# Nanobody mutations against the mRNA interferase RelE/StbE

Target, bacterial mRNA interferase RelE/StbE: MPFEILYHPDVKLYDLQNIDKKTREKIKNVIEKRLRVAPQHYGKPLRKTLKGYWKLRVGDYRVVFKISGDEIWILGIIHRKDVY

Starting nanobody, numbered sequentially along the chain: QVQLQESGGGLVQAGGSLRLSCAASGSISSIDPMGWYRQAPGKEREFVAGISYGGSTDYADSVKGRFTISRDNAKNTVYLQMNSLKPEDTAVYYCAVRVRRIVDVPNFDEDLFEYWGQGTQVTVSS

Computed backbone of the complex, before any changes:
Amino acid sequence: MPFEILYHPDVKLYDLQNIDKKTREKIKNVIEKRLRVAPQHYGKPLRKTLKGYWKLRVGDYRVVFKISGDEIWILGIIHRKDVY
Amino acid sequence: QVQLQESGGGLVQAGGSLRLSCAASGSISSIDPMGWYRQAPGKEREFVAGISYGGSTDYADSVKGRFTISRDNAKNTVYLQMNSLKPEDTAVYYCAVRVRRIVDVPNFDEDLFEYWGQGTQVTVSS
Repeated sequence: MPFEILYHPDVKLYDLQNIDKKTREKIKNVIEKRLRVAPQHYGKPLRKTLKGYWKLRVGDYRVVFKISGDEIWILGIIHRKDVY
Repeated sequence: QVQLQESGGGLVQAGGSLRLSCAASGSISSIDPMGWYRQAPGKEREFVAGISYGGSTDYADSVKGRFTISRDNAKNTVYLQMNSLKPEDTAVYYCAVRVRRIVDVPNFDEDLFEYWGQGTQVTVSS
């Protein structure tokens, strides 16, 4: 059974406001395709966490999420421009 | 938009001390977490220390007992007191912050930080 993807309301209110529509669609597609079926394969745990918090790399962005039972909560989408 | 300004870097002899400061300015409602990272030439950027709004701290093993992180919430400023400095501490030091908490425990993962300073050089001579 694939996971249910839920977006925290603050992601829309704060994180997505500075991301253009094409990039939002790309990020959403990667989230839906990868995390629904294999969140622990595509994601990495946050540093020193025991509480089911994870991160996923999508280009210059990082998606922070939590796995809770059969739900995945998208908690933040962060732009990481200066890594490359 | 948030801007970060580091200060307090410089040249110091081994065994000496420096105090770094980083002031956050701009459109700020709250800041959690705040932290310090460093990058030496030819190396990856590494975690040094982090502090939550409530005062919980974490340190890289290489700096424990020598460095102390603190924050002034009224000034939106984070500090790093660096004592017993070693040549291995030579690096550009970056402050970093997030202005909205998204995890319900203190966590200082590099990918949680939204805003990064320009960096301040710390050079420790033998």

All structures and effects on binding below are computational predictions, informed guesses rather than measured results.

## The acidic stretch of CDR3

The first trial changed the binder's aspartate 109 to tyrosine, which was predicted to compromise binding severely. Asp109 had packed against the target's Leu46, Arg47 and Lys55, hydrogen bonded to the Arg47 backbone and formed a salt bridge with Lys55. The variant had no reliable pose, but a bulky neutral ring presumably could not replace that compact charge.

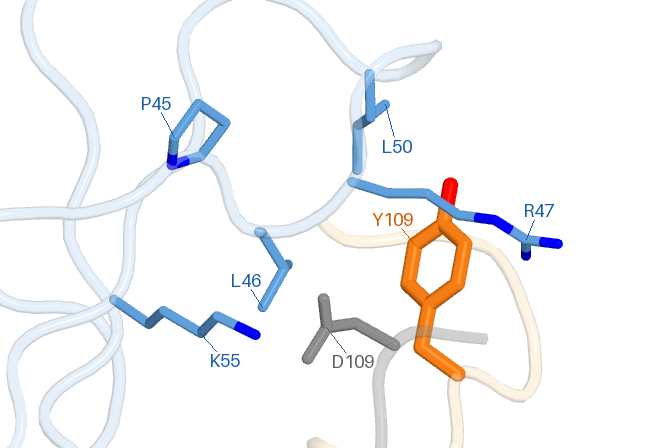
Aspartate 109 to tyrosine near the target's Leu46, Arg47 and Lys55, with the old side chain gray, the new one orange and target residues blue. Throughout, dashed lines are the polar contacts of just the one model drawn; some don't hold up in repeat predictions, and the text doesn't count them.

Next came isoleucine 102 to threonine, glutamate 110 to glutamine and aspartate 111 to glutamate, and this variant was expected to bind far more weakly than the reference, still the starting design. Ile102 had rested on the target's Val64 and Leu75, Glu110 had paired with its Arg80, and Asp111 with its Lys55, Arg62 and Arg80. The model could not place the variant confidently, and no single mutation could be blamed.

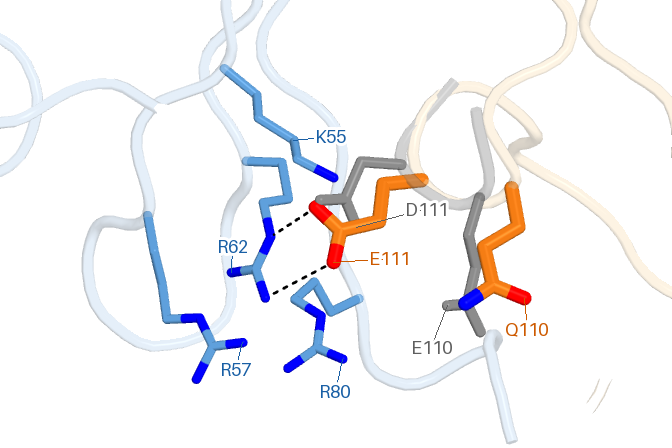
Aspartate 111 to glutamate and glutamate 110 to glutamine near the target's Lys55, Arg62 and Arg80.

Aspartate 111 to tyrosine, evaluated alone, was predicted to hurt binding badly. Again no dependable pose emerged. Tyrosine cannot form salt bridges, so it likely left the target's cluster of positive charges without its central partner.

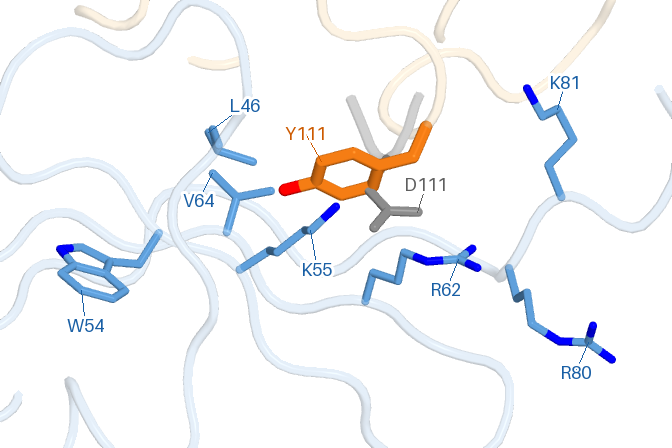
Aspartate 111 to tyrosine near the target's Lys55, Arg62 and Arg80.

## The middle of CDR3

Changing valine 103 to leucine was expected to improve binding, and this variant became the reference. Valine had touched the target's Tyr53, while the longer leucine also reached Leu46, plausibly filling that hydrophobic surface better. The binder's Arg100 gained a hydrogen bond to the target's Leu75 backbone, and its Trp116 settled against Asp82, although a backbone bond from Asp104 to the target's Tyr53 was lost.

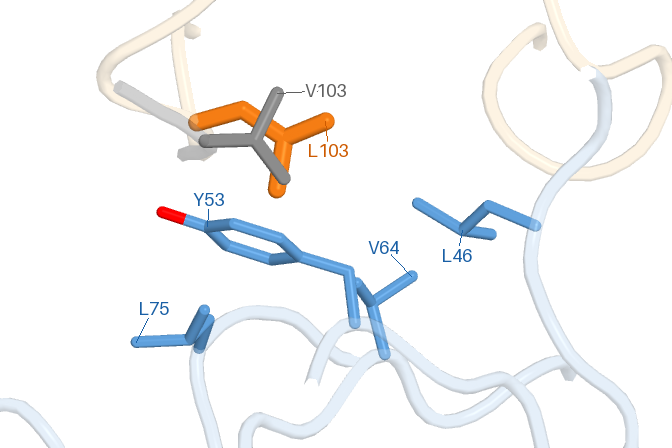
Valine 103 to leucine beside the target's Leu46 and Tyr53.

A variant combining aspartate 104 to glutamate, asparagine 107 to phenylalanine and aspartate 111 to glutamate was predicted to bind much less strongly than the reference. Glu104 gained a salt bridge to the target's Lys66, but Phe107 lacked asparagine's hydrogen bond to the Arg47 backbone, and Glu111 no longer paired with Arg80. Those losses may have outweighed the gain.

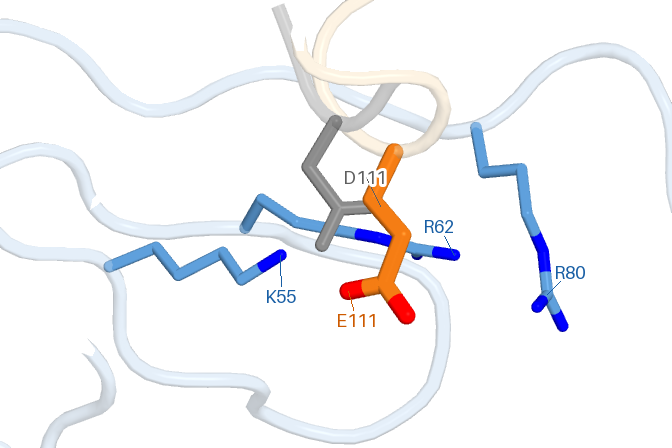
Aspartate 111 to glutamate near the target's Lys55, Arg62 and Arg80.

Asparagine 107 to leucine on its own also did great harm to predicted binding. Leucine touched the target's Thr49 but gave up the Leu46 contact and the bond to the Arg47 backbone. The binder's Phe47 and Asp58 lost their hold on that arginine too. Since leucine is about the same size, the polar amide was probably what mattered.

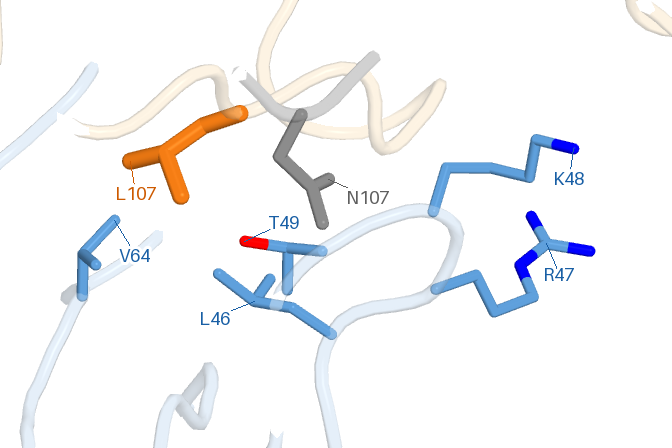
Asparagine 107 to leucine beside the target's Leu46, Arg47 and Thr49.

## CDR1

If proline 33 were changed to alanine in this reference, binding would be expected to stay about the same. Neither residue made lasting contact with the target, and although the binder's Ile102 regained its contact with the target's Leu75, the mutation was not kept.

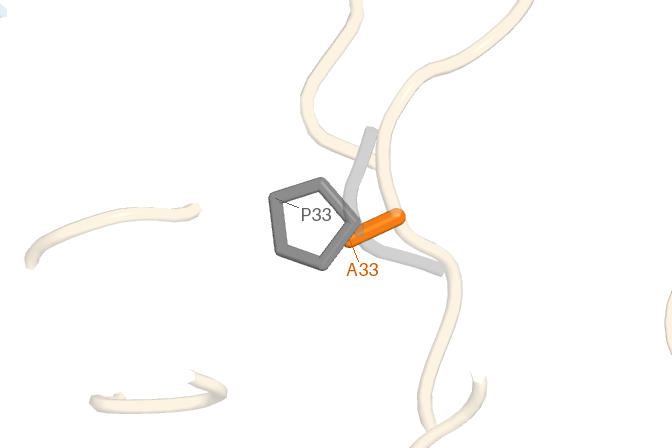
Proline 33 to alanine, with no target residue close enough to draw.

## CDR3 at the target's Thr49 to Tyr53 loop

With arginine 101 to lysine, aspartate 104 to glutamate and valine 105 to glutamate, the nanobody was predicted to bind more strongly, and all three were carried into a new reference. Position 101 had no stable target contact either way. Glu104 formed a backbone hydrogen bond with the target's Tyr53. Where Val105 had only grazed Tyr53, Glu105 lay against Lys51 and Tyr53 and hydrogen bonded to Thr49, though this trial could not apportion the credit.

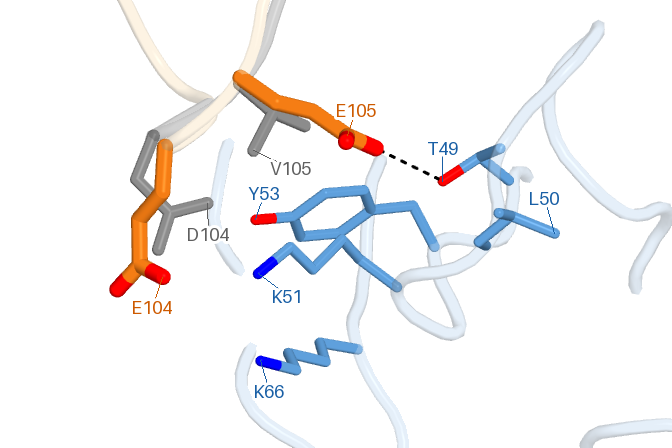
Valine 105 to glutamate and aspartate 104 to glutamate near the target's Thr49, Lys51 and Tyr53.

Glutamate 105 to leucine was then evaluated, and it hurt computed binding. Leucine lost the hydrogen bond to the target's Thr49 and held no consistent contact at all. Together with the earlier valine, this suggested that the loop preferred a hydrogen bonding partner to a greasy one.

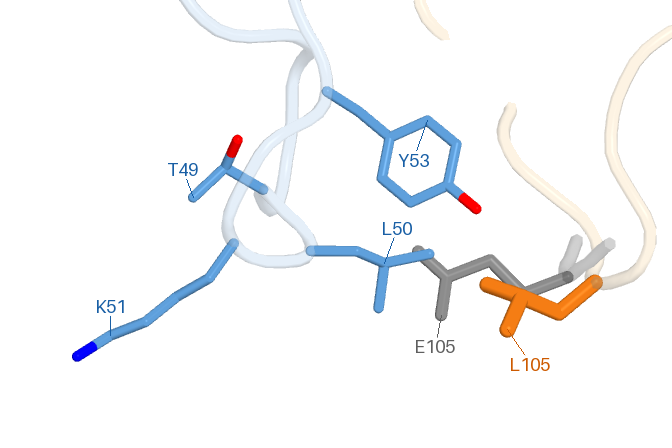
Glutamate 105 to leucine near the target's Thr49, Lys51 and Tyr53.

## Charged and polar anchors along CDR3

Making glutamate 104 to methionine, aspartate 111 to tyrosine and glutamate 114 to serine together would be expected to weaken binding greatly. Met104 kept the backbone bond to the target's Tyr53, and Ser114 only brushed Ile78, where glutamate had packed. Tyr111 lay against the target's Lys55, Arg57 and Arg62 without any salt bridges. Given its earlier result alone, that tyrosine was the likeliest cause.

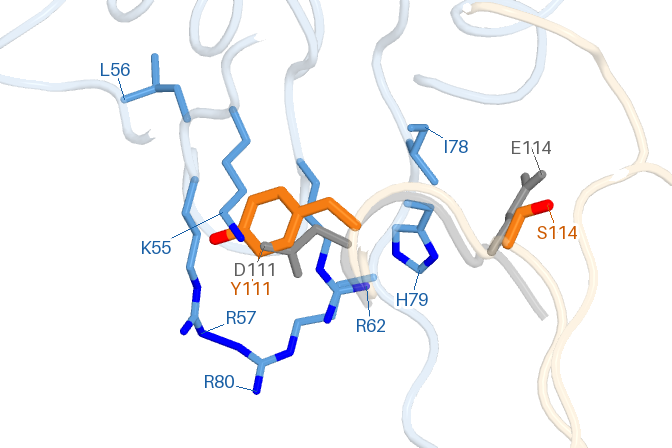
Aspartate 111 to tyrosine and glutamate 114 to serine near the target's Lys55, Arg62, Ile78 and Arg80.

The variant with leucine 103 to phenylalanine, asparagine 107 to arginine and tyrosine 115 to phenylalanine was predicted to bind far less strongly than the reference and had no trustworthy pose. Leu103 had packed on the target's Tyr53, and Tyr115 had scarcely met its Lys81. Replacing Asn107 with a long positive side chain beside the target's Arg47 was a plausible problem, but was not isolated.

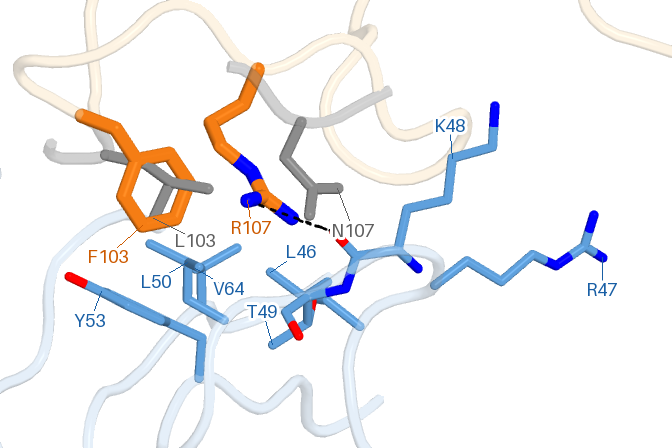
Asparagine 107 to arginine and leucine 103 to phenylalanine near the target's Leu46, Arg47 and Tyr53.

Arginine 100 to valine was predicted to damage binding heavily. Arg100 had formed salt bridges with the target's Asp10 and Asp15, leaned on Tyr14 and hydrogen bonded to the Leu75 backbone. The variant could not be positioned with confidence, presumably because valine had neither the reach nor the charge for this acidic patch.

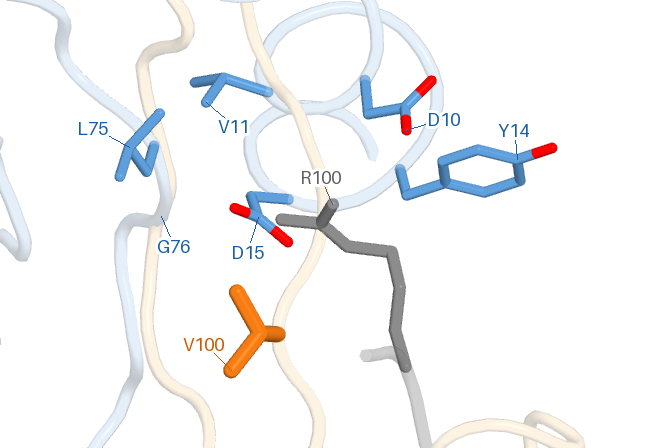
Arginine 100 to valine, laid onto the earlier design's pose, near the target's Asp10, Tyr14 and Asp15.

If aspartate 111 to glutamate were made alone, binding would be expected to suffer. Glu111 still touched the target's Lys55 and Arg62, but kept a salt bridge only with Arg62. With the charge unchanged, the extra methylene apparently moved the carboxylate off the spot shared by Lys55, Arg62 and Arg80.

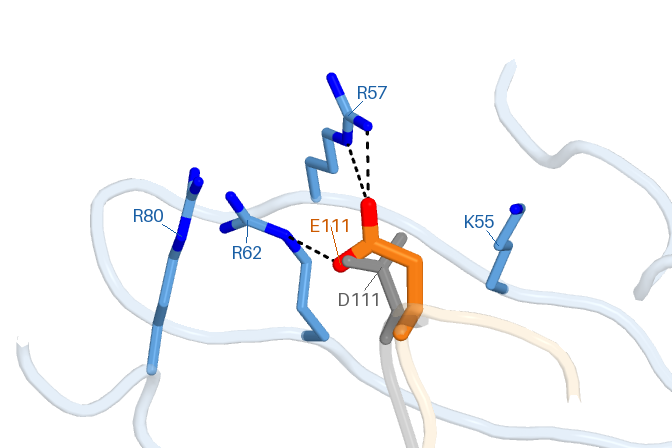
Aspartate 111 to glutamate among the target's Lys55, Arg62 and Arg80.

The aspartate 109 to glutamine variant was predicted to bind much more weakly than the reference. Glutamine preserved the bond to the target's Arg47 backbone but lost Leu46 and Lys55, and the binder's Asp58 lost its salt bridges to the target's Arg47 and Lys48. As with tyrosine, a larger neutral residue seemed a poor substitute for a short acid.

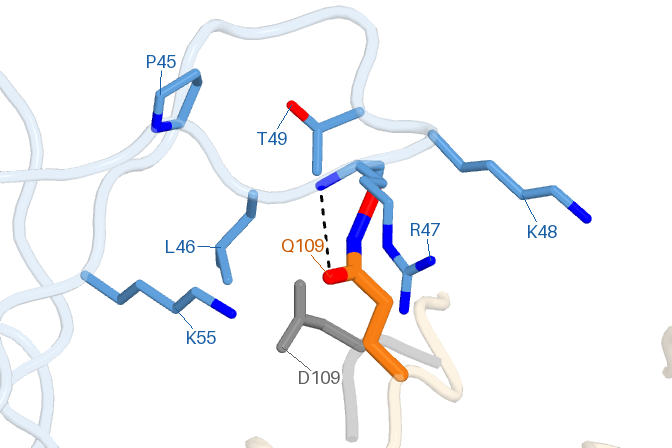
Aspartate 109 to glutamine near the target's Leu46, Arg47 and Lys55.

## CDR1 and the surrounding CDR3 contacts

Proline 33 to alanine was evaluated on the current reference, where it helped predicted binding and was kept. Ala33 still made no lasting target contact. However, the binder's Glu104 gained a backbone bond to the target's Lys51, and Glu105 bonded to the Leu50 backbone, while the binder's Arg98 lost its contacts. The effect was presumably indirect and dependent on the CDR3 sequence, but the contacts did not show how.

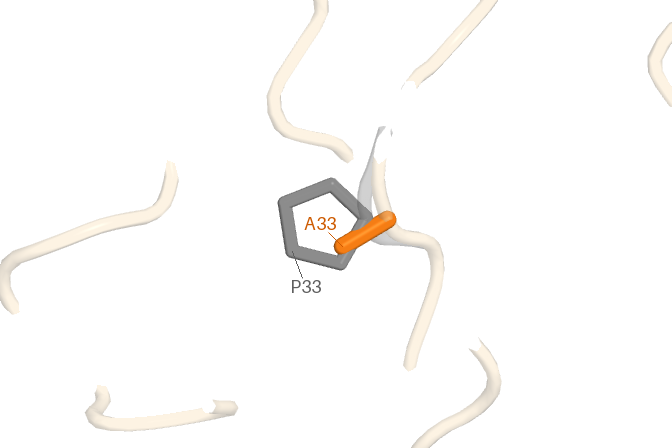
Proline 33 to alanine, with no target residue within drawing distance.

Changing leucine 112 to phenylalanine would be expected to compromise binding. Leucine had nestled against the target's Leu46 and Val64, whereas phenylalanine lost both and only skimmed Ile78. The rigid ring was likely too large for that site.

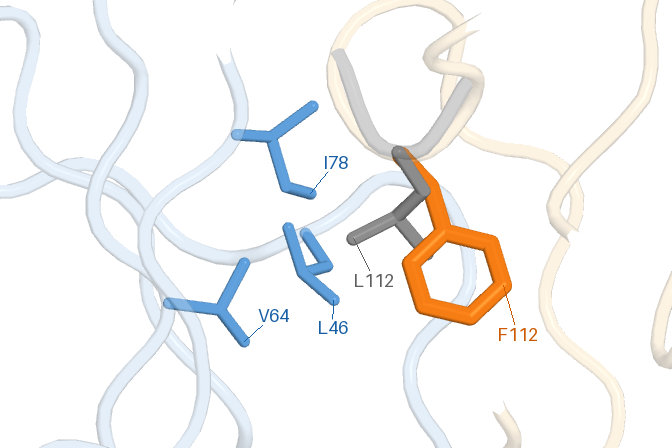
Leucine 112 to phenylalanine near the target's Leu46, Val64 and Ile78.

The leucine 103 to methionine variant was predicted to bind less strongly than the reference. Methionine touched the target's Leu46 and Tyr53, where leucine by now touched only Tyr53, yet the binder's Glu104 and Glu105 lost backbone bonds to that loop. Leucine's shape may therefore have mattered more than reaching Leu46.

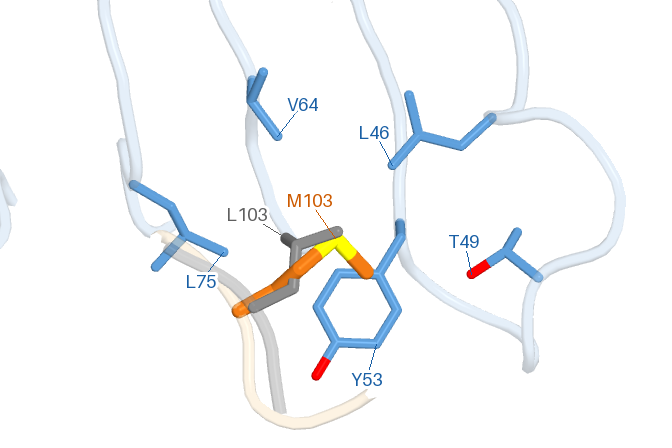
Leucine 103 to methionine beside the target's Leu46 and Tyr53.

Glutamate 105 to aspartate hurt modelled binding. Aspartate gained a salt bridge to the target's Lys51 but lost the hydrogen bonds to Thr49 and the Leu50 and Lys51 backbone, and the binder's Glu104 lost its backbone bonds too. Charge alone was apparently insufficient without glutamate's reach.

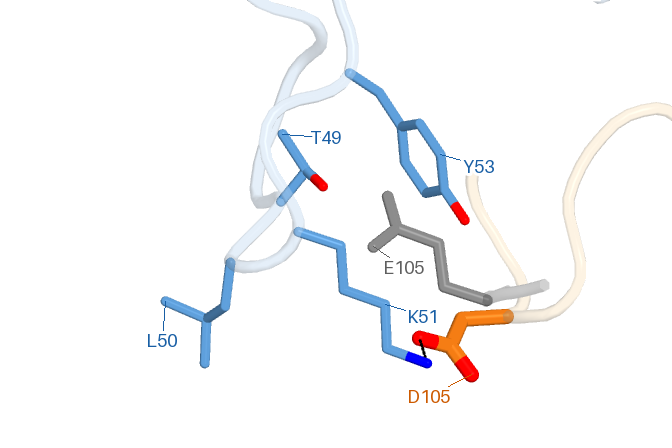
Glutamate 105 to aspartate near the target's Thr49, Leu50 and Lys51.

## The whole interface

The best design carried proline 33 to alanine, arginine 101 to lysine, valine 103 to leucine, aspartate 104 to glutamate and valine 105 to glutamate. It had a confidently modelled interface and was predicted to bind far better than the start.

Final nanobody: QVQLQESGGGLVQAGGSLRLSCAASGSISSIDAMGWYRQAPGKEREFVAGISYGGSTDYADSVKGRFTISRDNAKNTVYLQMNSLKPEDTAVYYCAVRVRKILEEPNFDEDLFEYWGQGTQVTVSS

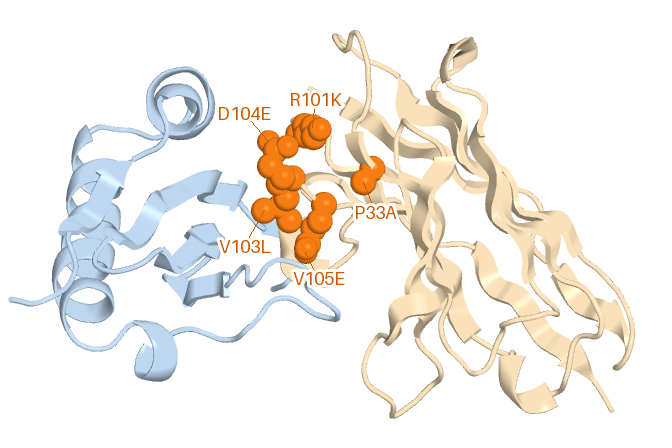
The final complex, with the target pale blue, the binder pale orange and side chains that differ from the start as orange spheres.

The predictions favored a CDR3 matching both the charge and the spacing of this target. That meant short acids at binder positions 109 and 111 for the target's Lys55, Arg62 and Arg80, and arginine at 100 for its Asp10 and Asp15. Asn107 and Glu105 supplied hydrogen bonds along the target's Arg47 to Lys51 stretch, while leucines at 103 and 112 suited its hydrophobic Tyr53, Leu46 and Val64. Alanine at 33 was favored only with the later CDR3.

The predictions argued against removing those charges, making positions 105 or 107 hydrophobic, or putting aromatic rings at 109, 111 or 112. Even swapping aspartate and glutamate at 105 or 111 was disfavored, so side chain length deserved as much attention as charge.